Q: A loop threonine on the target, an HNH endonuclease from Hyphomicrobiales, meets both chains of an antibody Fv. What else surrounds it, given these sequences?

Target: MPGTFRPKGAPSRKEQNREADDRRGSASKRGYNHRWSKARDTHLRRSPICIGCEAIGRTQAATVVDHVDPHHGDSAKFWDTSMWQSCCKWHHDSVKQQLEAMYAAGRIPLSELWLNSETAQRIATGLLG

Starting Fv: VH: QVQLQESGPGLVKPSETLSLTCTVSGFGGIRIRYHWVRQAPGKGLEWLGVINIYGNSKYNTPFTSRLTISVDTSKNQFSLKLSSVTAADTAVYYCARSEKGVFEHWGQGTLVTVSS VL: EIVLTQSPDFQSVTPKEKVTITCRASQSVSYLLHWYQQKPDQSPKLLIKHADQLESGIPSRFSGSGSGTDFTLTINSLEAEDAATYYCQQVLQDPLTFGQGTKLEIK

Computed backbone of the complex, before any changes:
């Protein structure tokens, strides 16, 4: 079956539509990133202390806005600001990851994914020694 | 309306334990922390430590061997014990309540004098 | 430990003047700095939270500015009742620390 050939440098209508779709997708991604950056900064300004550190009696500035409920690409979960929590990098990387693993395994309920939960406190104090 | 009030002996002998209680109008939720701050006569403010309703505490470094902060939620109280006091521990002691790092509520303070 | 250094330690001021008090942190505290007023025999009173947010009930002649290491408390038109000692406080990390204080007196 002979292949379809088009002159170089002259995009087809299908290529033109694809290029337009790519530009719209990129603009949409830039809009989401800008919106997220502003909303994240606003949340950190309103809740500037790591809530996990607070719960174990410590003070550490928050640098991360963590989604309590793992959103897995779900935009409604992503933008549910009632489920955002401020934390330091250590709580995000060390404690939240363990909580998410336990949640995925069915060992804890969603409410224990908060970094000031009793489960989170036990993990944090156990890791610190 | 949030209220805090310090109570305890105003005079403590050297080498003994300073013991104070802060009575609160009610303990707040999970983001609320309770502090002790002191001020020697004519001097500045010095943070001593903090506790939350779970009993988790942190002390300022010079006090880690002498200071205990405790909470009793059934009595609406948190307390301070400072052992082995000297004249340098003479100060006005304040209890305070913070929410998300903001200290909006303070007790009126109580003077403790360490003297023979 | 984060050291907060205030300037000046003491200032004698005339009513209606603009007063500026500075607080310098030994390392960045971001916006996590508060200002207090303390009158003789009283507990500290929160004026400004998070560097620049005026606390409810505080007169608008008070304002705060800055971030990172350099912060300023301004009283735009001093009133006689503003004679007091002023403290900055950082709440970025433990131990929580205060500046040494700035005493304002009416000339």
């Amino acid at each position: 079956m002979p292949g379809t050939f088009r002159p170089k440098g002259a995009p087809s209508r299908k290529e033109q539509n694809r290029e337009a779709d790519d530009r719209r997708g990129s603009a949409s991604k830039r809009g989401y990133n800008h919106r997220w950056s502003k909303a994240r900064d606003t949340h950190l300004r309103r809740s500037p202390i790591c809530i996990g550190c607070e719960a174990i009696g410590r003070t550490q500035a928050a640098t991360v806005v963590d989604h309590v409920d793992p959103h897995h690409g779900d935009s409604a979960k992503f933008w549910d600001t009632s489920m955002w929590q401020s934390c330091c990098k250590w709580h995000h990387d060390s404690v939240k990851q363990q909580l998410e693993a336990m949640y995925a395994a069915g060992r804890i309920p969603l409410s224990e994914l908060w970094l000031n939960s009793e489960t989170a406190q036990r993990i944090a104090t156990g890791l610190l020694g | 309306q949030v209220q805090l009030q310090e109570s305890g002996p105003g005079l403590v002998k050297p080498s003994e334990t300073l013991s104070l209680t802060c009575t609160v109008s009610g303990f707040g939720g999970i983001r609320i922390r309770y502090h002790w701050v002191r001020q020697a006569p004519g001097k500045g403010l010095e943070w001593l430590g903090v506790i939350n309703i779970y009993g988790n505490s942190k002390y300022n470094t010079p006090f880690t061997s002498r200071l205990t902060i405790s909470v009793d939620t059934s009595k609406n109280q948190f307390s301070l014990k400072l052992s082995s006091v000297t004249a340098a521990d003479t100060a006005v002691y304040y209890c305070a309540r913070s929410e998300k790092g903001v200290f909006e509520h303070w007790g009126q303070g109580t003077l403790v004098t360490v003297s023979s | 430990e984060i050291v907060l250094t205030q300037s000046p330690d003491f200032q004698s001021v005339t009513p209606k003047e603009k007063v500026t008090i500075t607080c310098r942190a030994s390392q960045s505290v971001s916006y996590l700095l508060h200002w207090y007023q303390q009158k003789p025999d009283q507990s500290p009173k929160l004026l400004i939270k998070h560097a620049d947010q005026l606390e409810s009930g505080i007169p608008s002649r008070f304002s705060g500015s800055g971030s990172g290491t350099d912060f300023t408390l301004t009283i735009n038109s001093l009133e006689a009742e503003d004679a007091a000692t002023y403290y900055c406080q950082q709440v970025l990390q433990d131990p929580l620390t205060f500046g040494q204080g700035t005493k304002l007196e009416i000339k």

A: The structures and binding changes here are all computed predictions, not measurements. Numbering runs sequentially along each chain, and binder residues are marked VH or VL. The threonine, target T59, hydrogen-bonds with VH R33 and VL D94 and rests against VL L96. Salt bridges join target E54 to VH R31 and target R45 to VL D52, while VL L32 and VL H50 lie against target P48.

Q: Could VL D52N with VL D94Y give the binder a tighter hold?

A: No, the predicted hold is far looser. Both mutations remove a negative charge, one pairing with target R45, the other hydrogen-bonding to target T59. The variant cannot be placed reliably on the target, and either loss could be responsible.

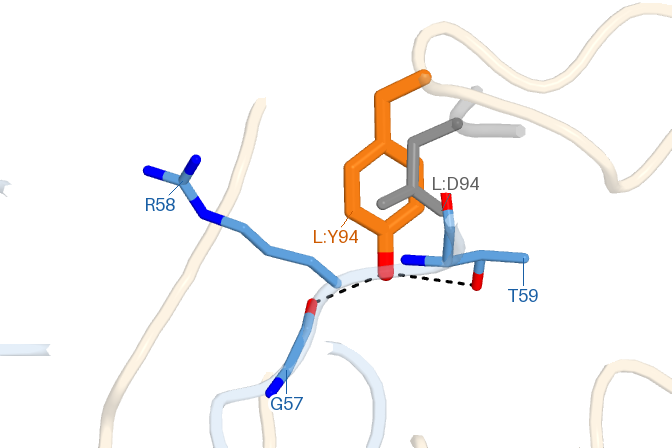
VL D94Y, with the old side chain gray, the new one orange, and target G57, R58 and T59 blue. Throughout, dashed lines are the polar contacts of just the one model drawn; the text goes by what most predictions agree on, which may be fewer bonds.

Q: Tell me whether VH N56R leaves binding better or worse than at the start.

A: Better, as modelled, so it is carried forward. In CDR-H2, arginine keeps the packing against target I56 and the hydrogen bond to target Q121, but gives up a bond to the target A55 backbone. VL D94 gains a backbone-to-backbone bond with target T59, so the benefit may be indirect.

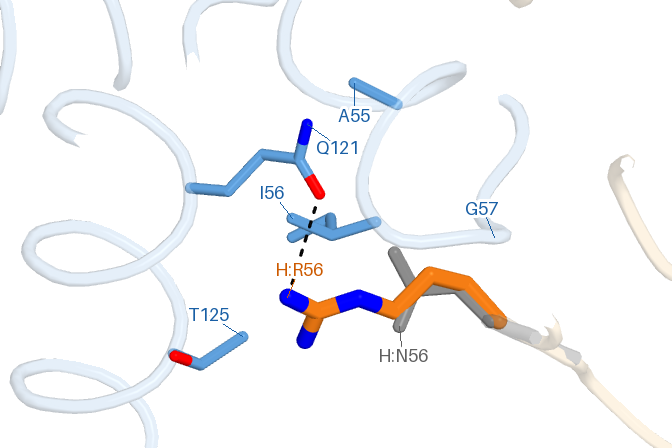
VH N56R beside target A55, I56 and Q121.

Q: What consequence does VH K58R with VL D94F have for binding?

A: Predicted binding becomes much weaker. VH K58 only grazes target G57, whereas VL D94 lies against target R58 and T59 and bonds to the latter. Phenylalanine cannot make those side-chain hydrogen bonds, a plausible cause, but the mutations come together and no dependable complex emerges.

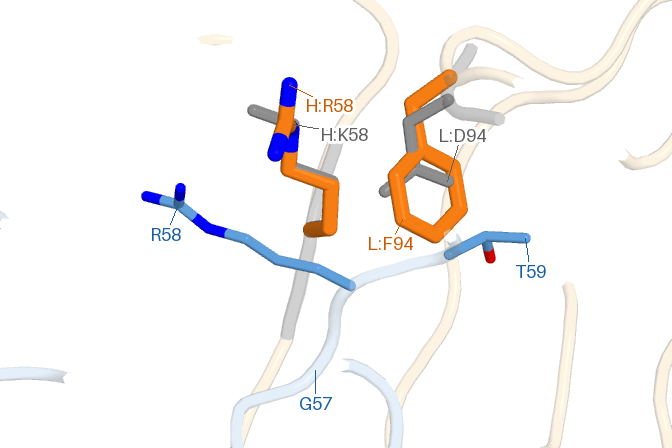
VL D94F and VH K58R, overlaid on the earlier design's pose, near target G57, R58 and T59.

Q: Could VL L92I with VL D94G tighten the grip?

A: No, a far looser grip is expected, with no clear binding position. In CDR-L3, VL L92 touches target A61 and bonds to it backbone to backbone. Isoleucine branches closer to the main chain, while glycine removes the carboxylate facing target T59 and adds flexibility. Either could unsettle the loop.

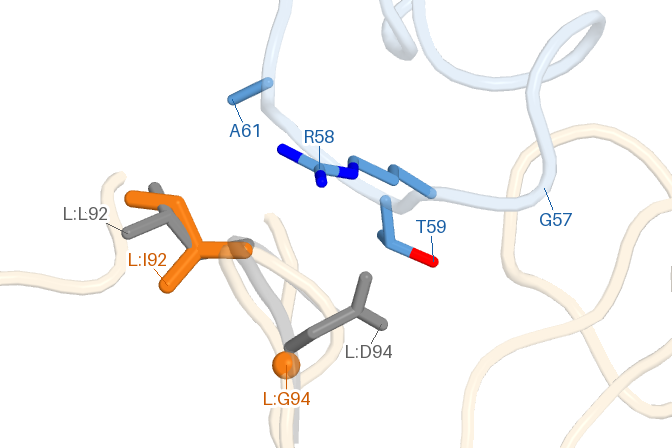
VL L92I and VL D94G, overlaid on the earlier pose, near target R58, T59 and A61.

Q: Is binding better or worse with VH N52H?

A: Much worse in the prediction. VH N52 hydrogen-bonds to the backbone of target E54 and A55, near a helix end. A larger ring may not fit that geometry, though the new contacts are too uncertain to read.

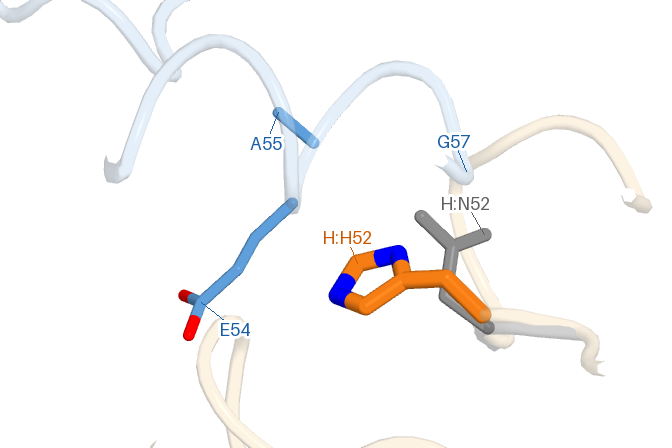
VH N52H, overlaid on the earlier pose, near target E54, A55 and G57.

Q: What does VH K100N do to binding?

A: Computed binding becomes stronger, making this, with VH R56, the best design so far. The CDR-H3 lysine only brushes the target. Asparagine hydrogen-bonds to the target R46 backbone and settles against target P48, which also picks up contact with VL H50. A short, neutral amide probably suits this backbone better than a long, charged chain.

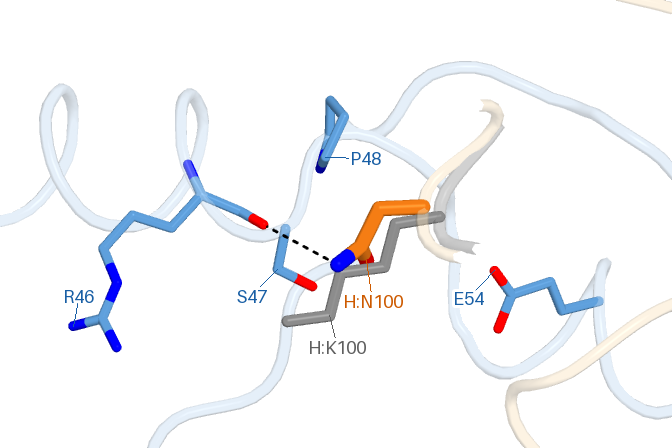
VH K100N beside target R46, S47, P48 and E54.

Q: Could VH R31M with VH R56K give a tighter hold?

A: No, the modelled hold is far looser. Methionine touches target I49, I51 and E54 but cannot keep the salt bridge to E54. Lysine, like arginine, rests on target I56. Some contacts appear elsewhere, but VH R33 and VH N100 lose bonds to the target backbone. The missing salt bridge is a likely contributor, although neither mutation is tested alone.

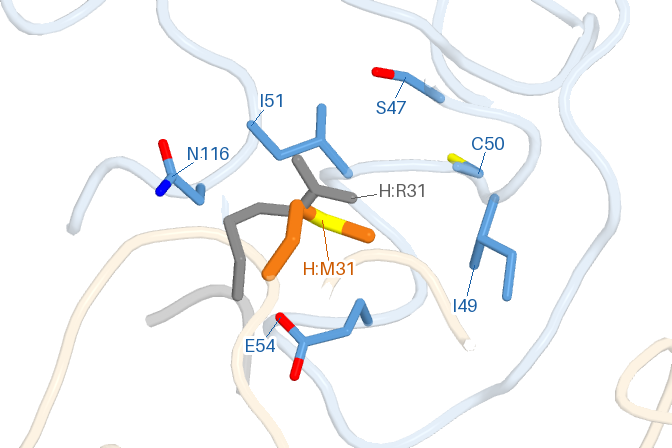
VH R31M beside target S47, I49, I51 and E54.

Q: Tell me whether VH N52L binds better or worse than the best design so far.

A: Far worse, by prediction, with no trustworthy placement. Leucine is about the size of asparagine, but its side chain cannot hydrogen-bond to the target A55 backbone. Together with the histidine variant, this suggests the position needs both compactness and polarity.

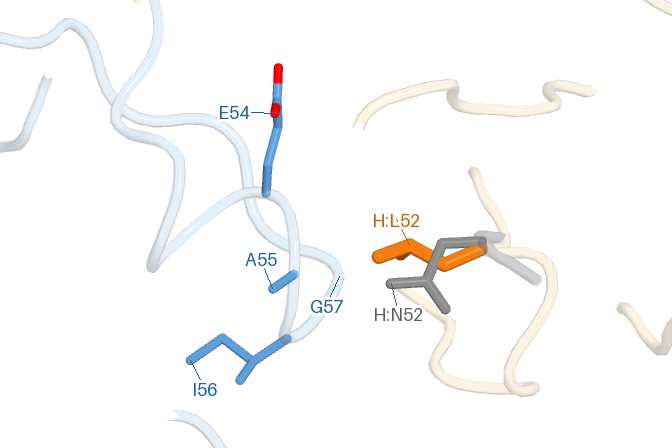
VH N52L, overlaid on the earlier pose, near target E54, A55, I56 and G57.

Q: What consequence does VL Q53D have?

A: Essentially none; predicted binding is about the same, and the mutation is not kept. The CDR-L2 glutamine hardly reaches target R45, and aspartate makes no lasting contact despite its complementary charge. VL H50 slips off target P48 without evident cost.

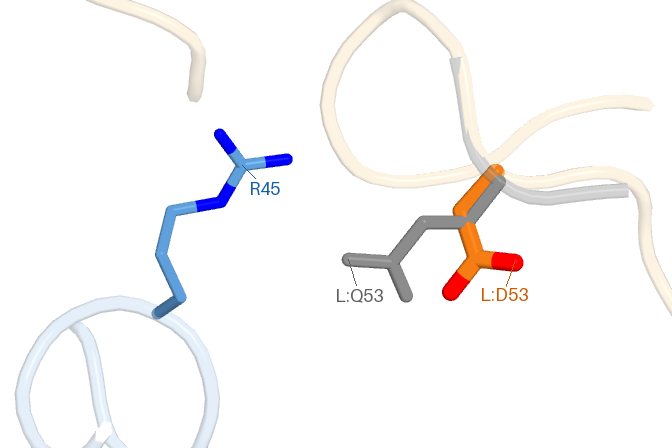
VL Q53D near target R45.

Q: Could VH I30Y strengthen the hold?

A: No, a looser hold is predicted. The CDR-H1 isoleucine touches target A55 and N116, while tyrosine keeps only N116. Packing is also lost between VH R31 and target E54, and from VL Y31 and VL H50 to target P48, so the ring may shift how the Fv sits.

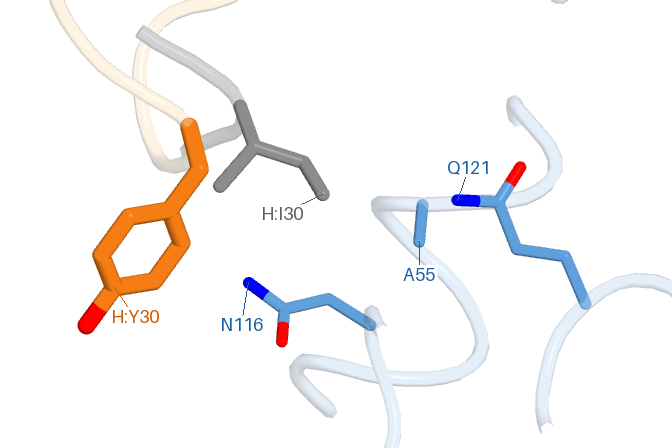
VH I30Y beside target A55, N116 and Q121.

Q: Does VH R56K with VL Y31L leave binding better or worse?

A: Much worse, as computed, and the bound arrangement is uncertain. VH R56 leans on target I56. VL Y31, in CDR-L1, covers target R45 and P48 and hydrogen-bonds to the target L44 backbone. Leucine lacks its ring and hydroxyl, but VH R56K appears in an earlier poor variant too, so the cause stays open.

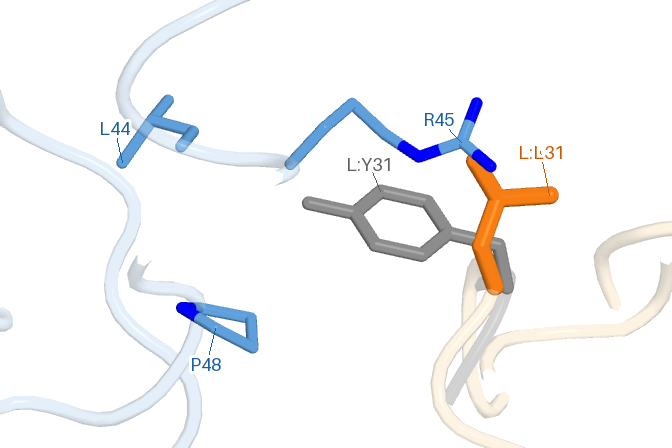
VL Y31L, overlaid on the earlier pose, near target L44, R45 and P48.

Q: How does VL V91L affect binding?

A: Modelled binding becomes weaker. The CDR-L3 valine skims target I49 and T59. Leucine reaches far enough to pack against I49, but VL Y31 loses contact with target P48. The extra bulk may gain one contact at the expense of a more useful one.

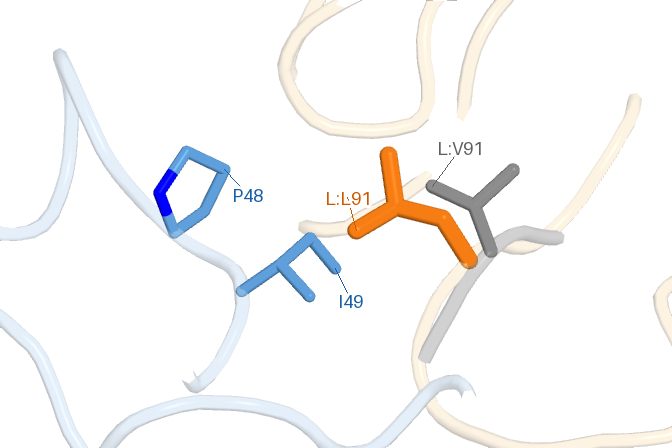
VL V91L beside target P48 and I49.

Q: Could VL H50W give a firmer grip?

A: No, the expected grip is far looser. Both rings lie against target P48 from CDR-L2, but with tryptophan present, VH N100 no longer does. Crowding is possible, though that small change does not explain so large a drop.

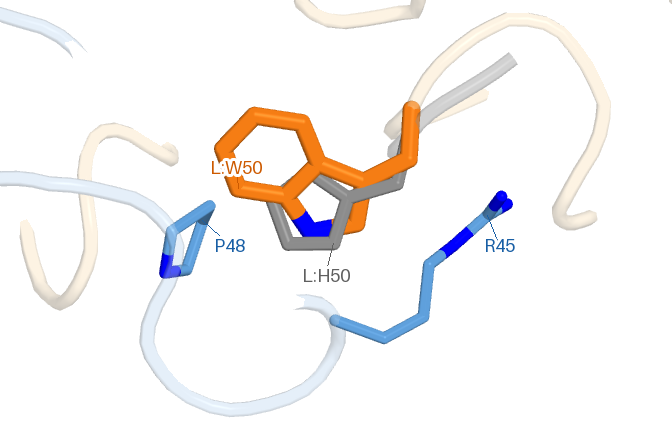
VL H50W beside target R45 and P48.

Q: Tell me whether VH N100F with VL L32F makes binding better or worse.

A: Far worse in the prediction, with no credible complex. VH N100F removes the amide that bonds to the target R46 backbone, and VL L32F enlarges a residue touching target P48 and A61. Both positions meet P48, so either ring, or the pair, may overfill that space.

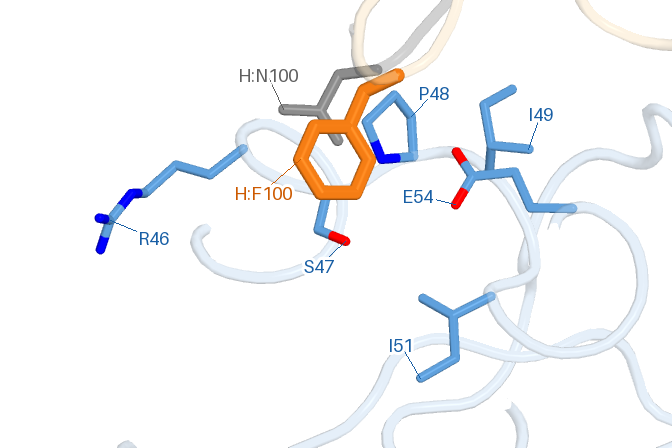
VH N100F, overlaid on the earlier pose, near target R46, S47, P48 and I49.

Q: What consequence does VH R56N with VL L92H have?

A: Predicted binding becomes stronger, and both mutations are kept. The restored asparagine still touches target I56 and adds hydrogen bonds to target Q121 and the target A55 backbone. Histidine preserves leucine's packing and backbone bond with target A61. VH R31 loses its packing against target E54 but keeps the salt bridge. Since arginine outranks asparagine at VH 56 in an earlier setting, the added bonds need not explain the gain, and neither mutation can take sole credit.

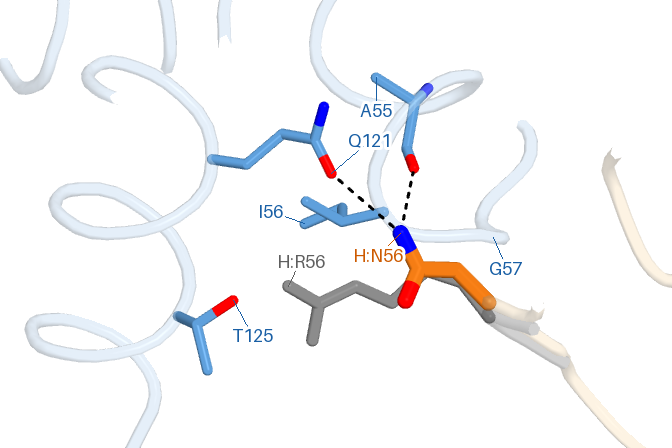
VH R56N beside target A55, I56 and Q121.

Q: Which design is best overall?

A: That last variant, which is predicted to bind far better than the start and has a confidently modelled interface. With VH N56 restored, it differs only by VH K100N and VL L92H.

Its sequence: VH: QVQLQESGPGLVKPSETLSLTCTVSGFGGIRIRYHWVRQAPGKGLEWLGVINIYGNSKYNTPFTSRLTISVDTSKNQFSLKLSSVTAADTAVYYCARSENGVFEHWGQGTLVTVSS VL: EIVLTQSPDFQSVTPKEKVTITCRASQSVSYLLHWYQQKPDQSPKLLIKHADQLESGIPSRFSGSGSGTDFTLTINSLEAEDAATYYCQQVHQDPLTFGQGTKLEIK

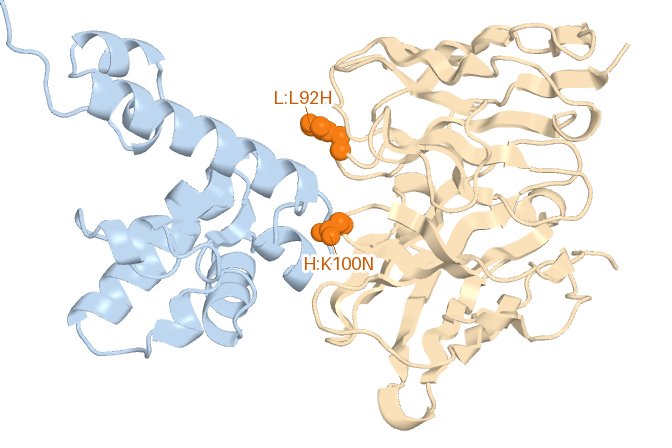
The whole final complex, with the target pale blue, the binder pale orange, and the VH K100N and VL L92H side chains as orange spheres.

Q: What does this target want from a binder?

A: The predictions favor short polar side chains that hydrogen-bond to its exposed backbone. The clearest cases, supported by single mutations, are VH N52 at target E54 and A55, and VH N100 at target R46. VL D94 at target T59 fits the pattern, although the poor variants that replace it all carry a second mutation.

The favored design also pairs opposite charges, VH R31 with target E54 and VL D52 with target R45, and lays the aromatic VL Y31 and aliphatic VL L32 against target P48. Support for these comes only from contacts and paired mutations. There is some latitude at VH 56, where asparagine or arginine meets target I56, and at VL 92, where histidine or leucine keeps the backbone bond to target A61. The best combination seen is VH N56 with VL H92.

The predictions disfavor stripping out the polar anchors or adding bulk where the fit is already close: tyrosine at VH 30, leucine at VL 91 and tryptophan at VL 50 each touch the target, yet each weakens computed binding.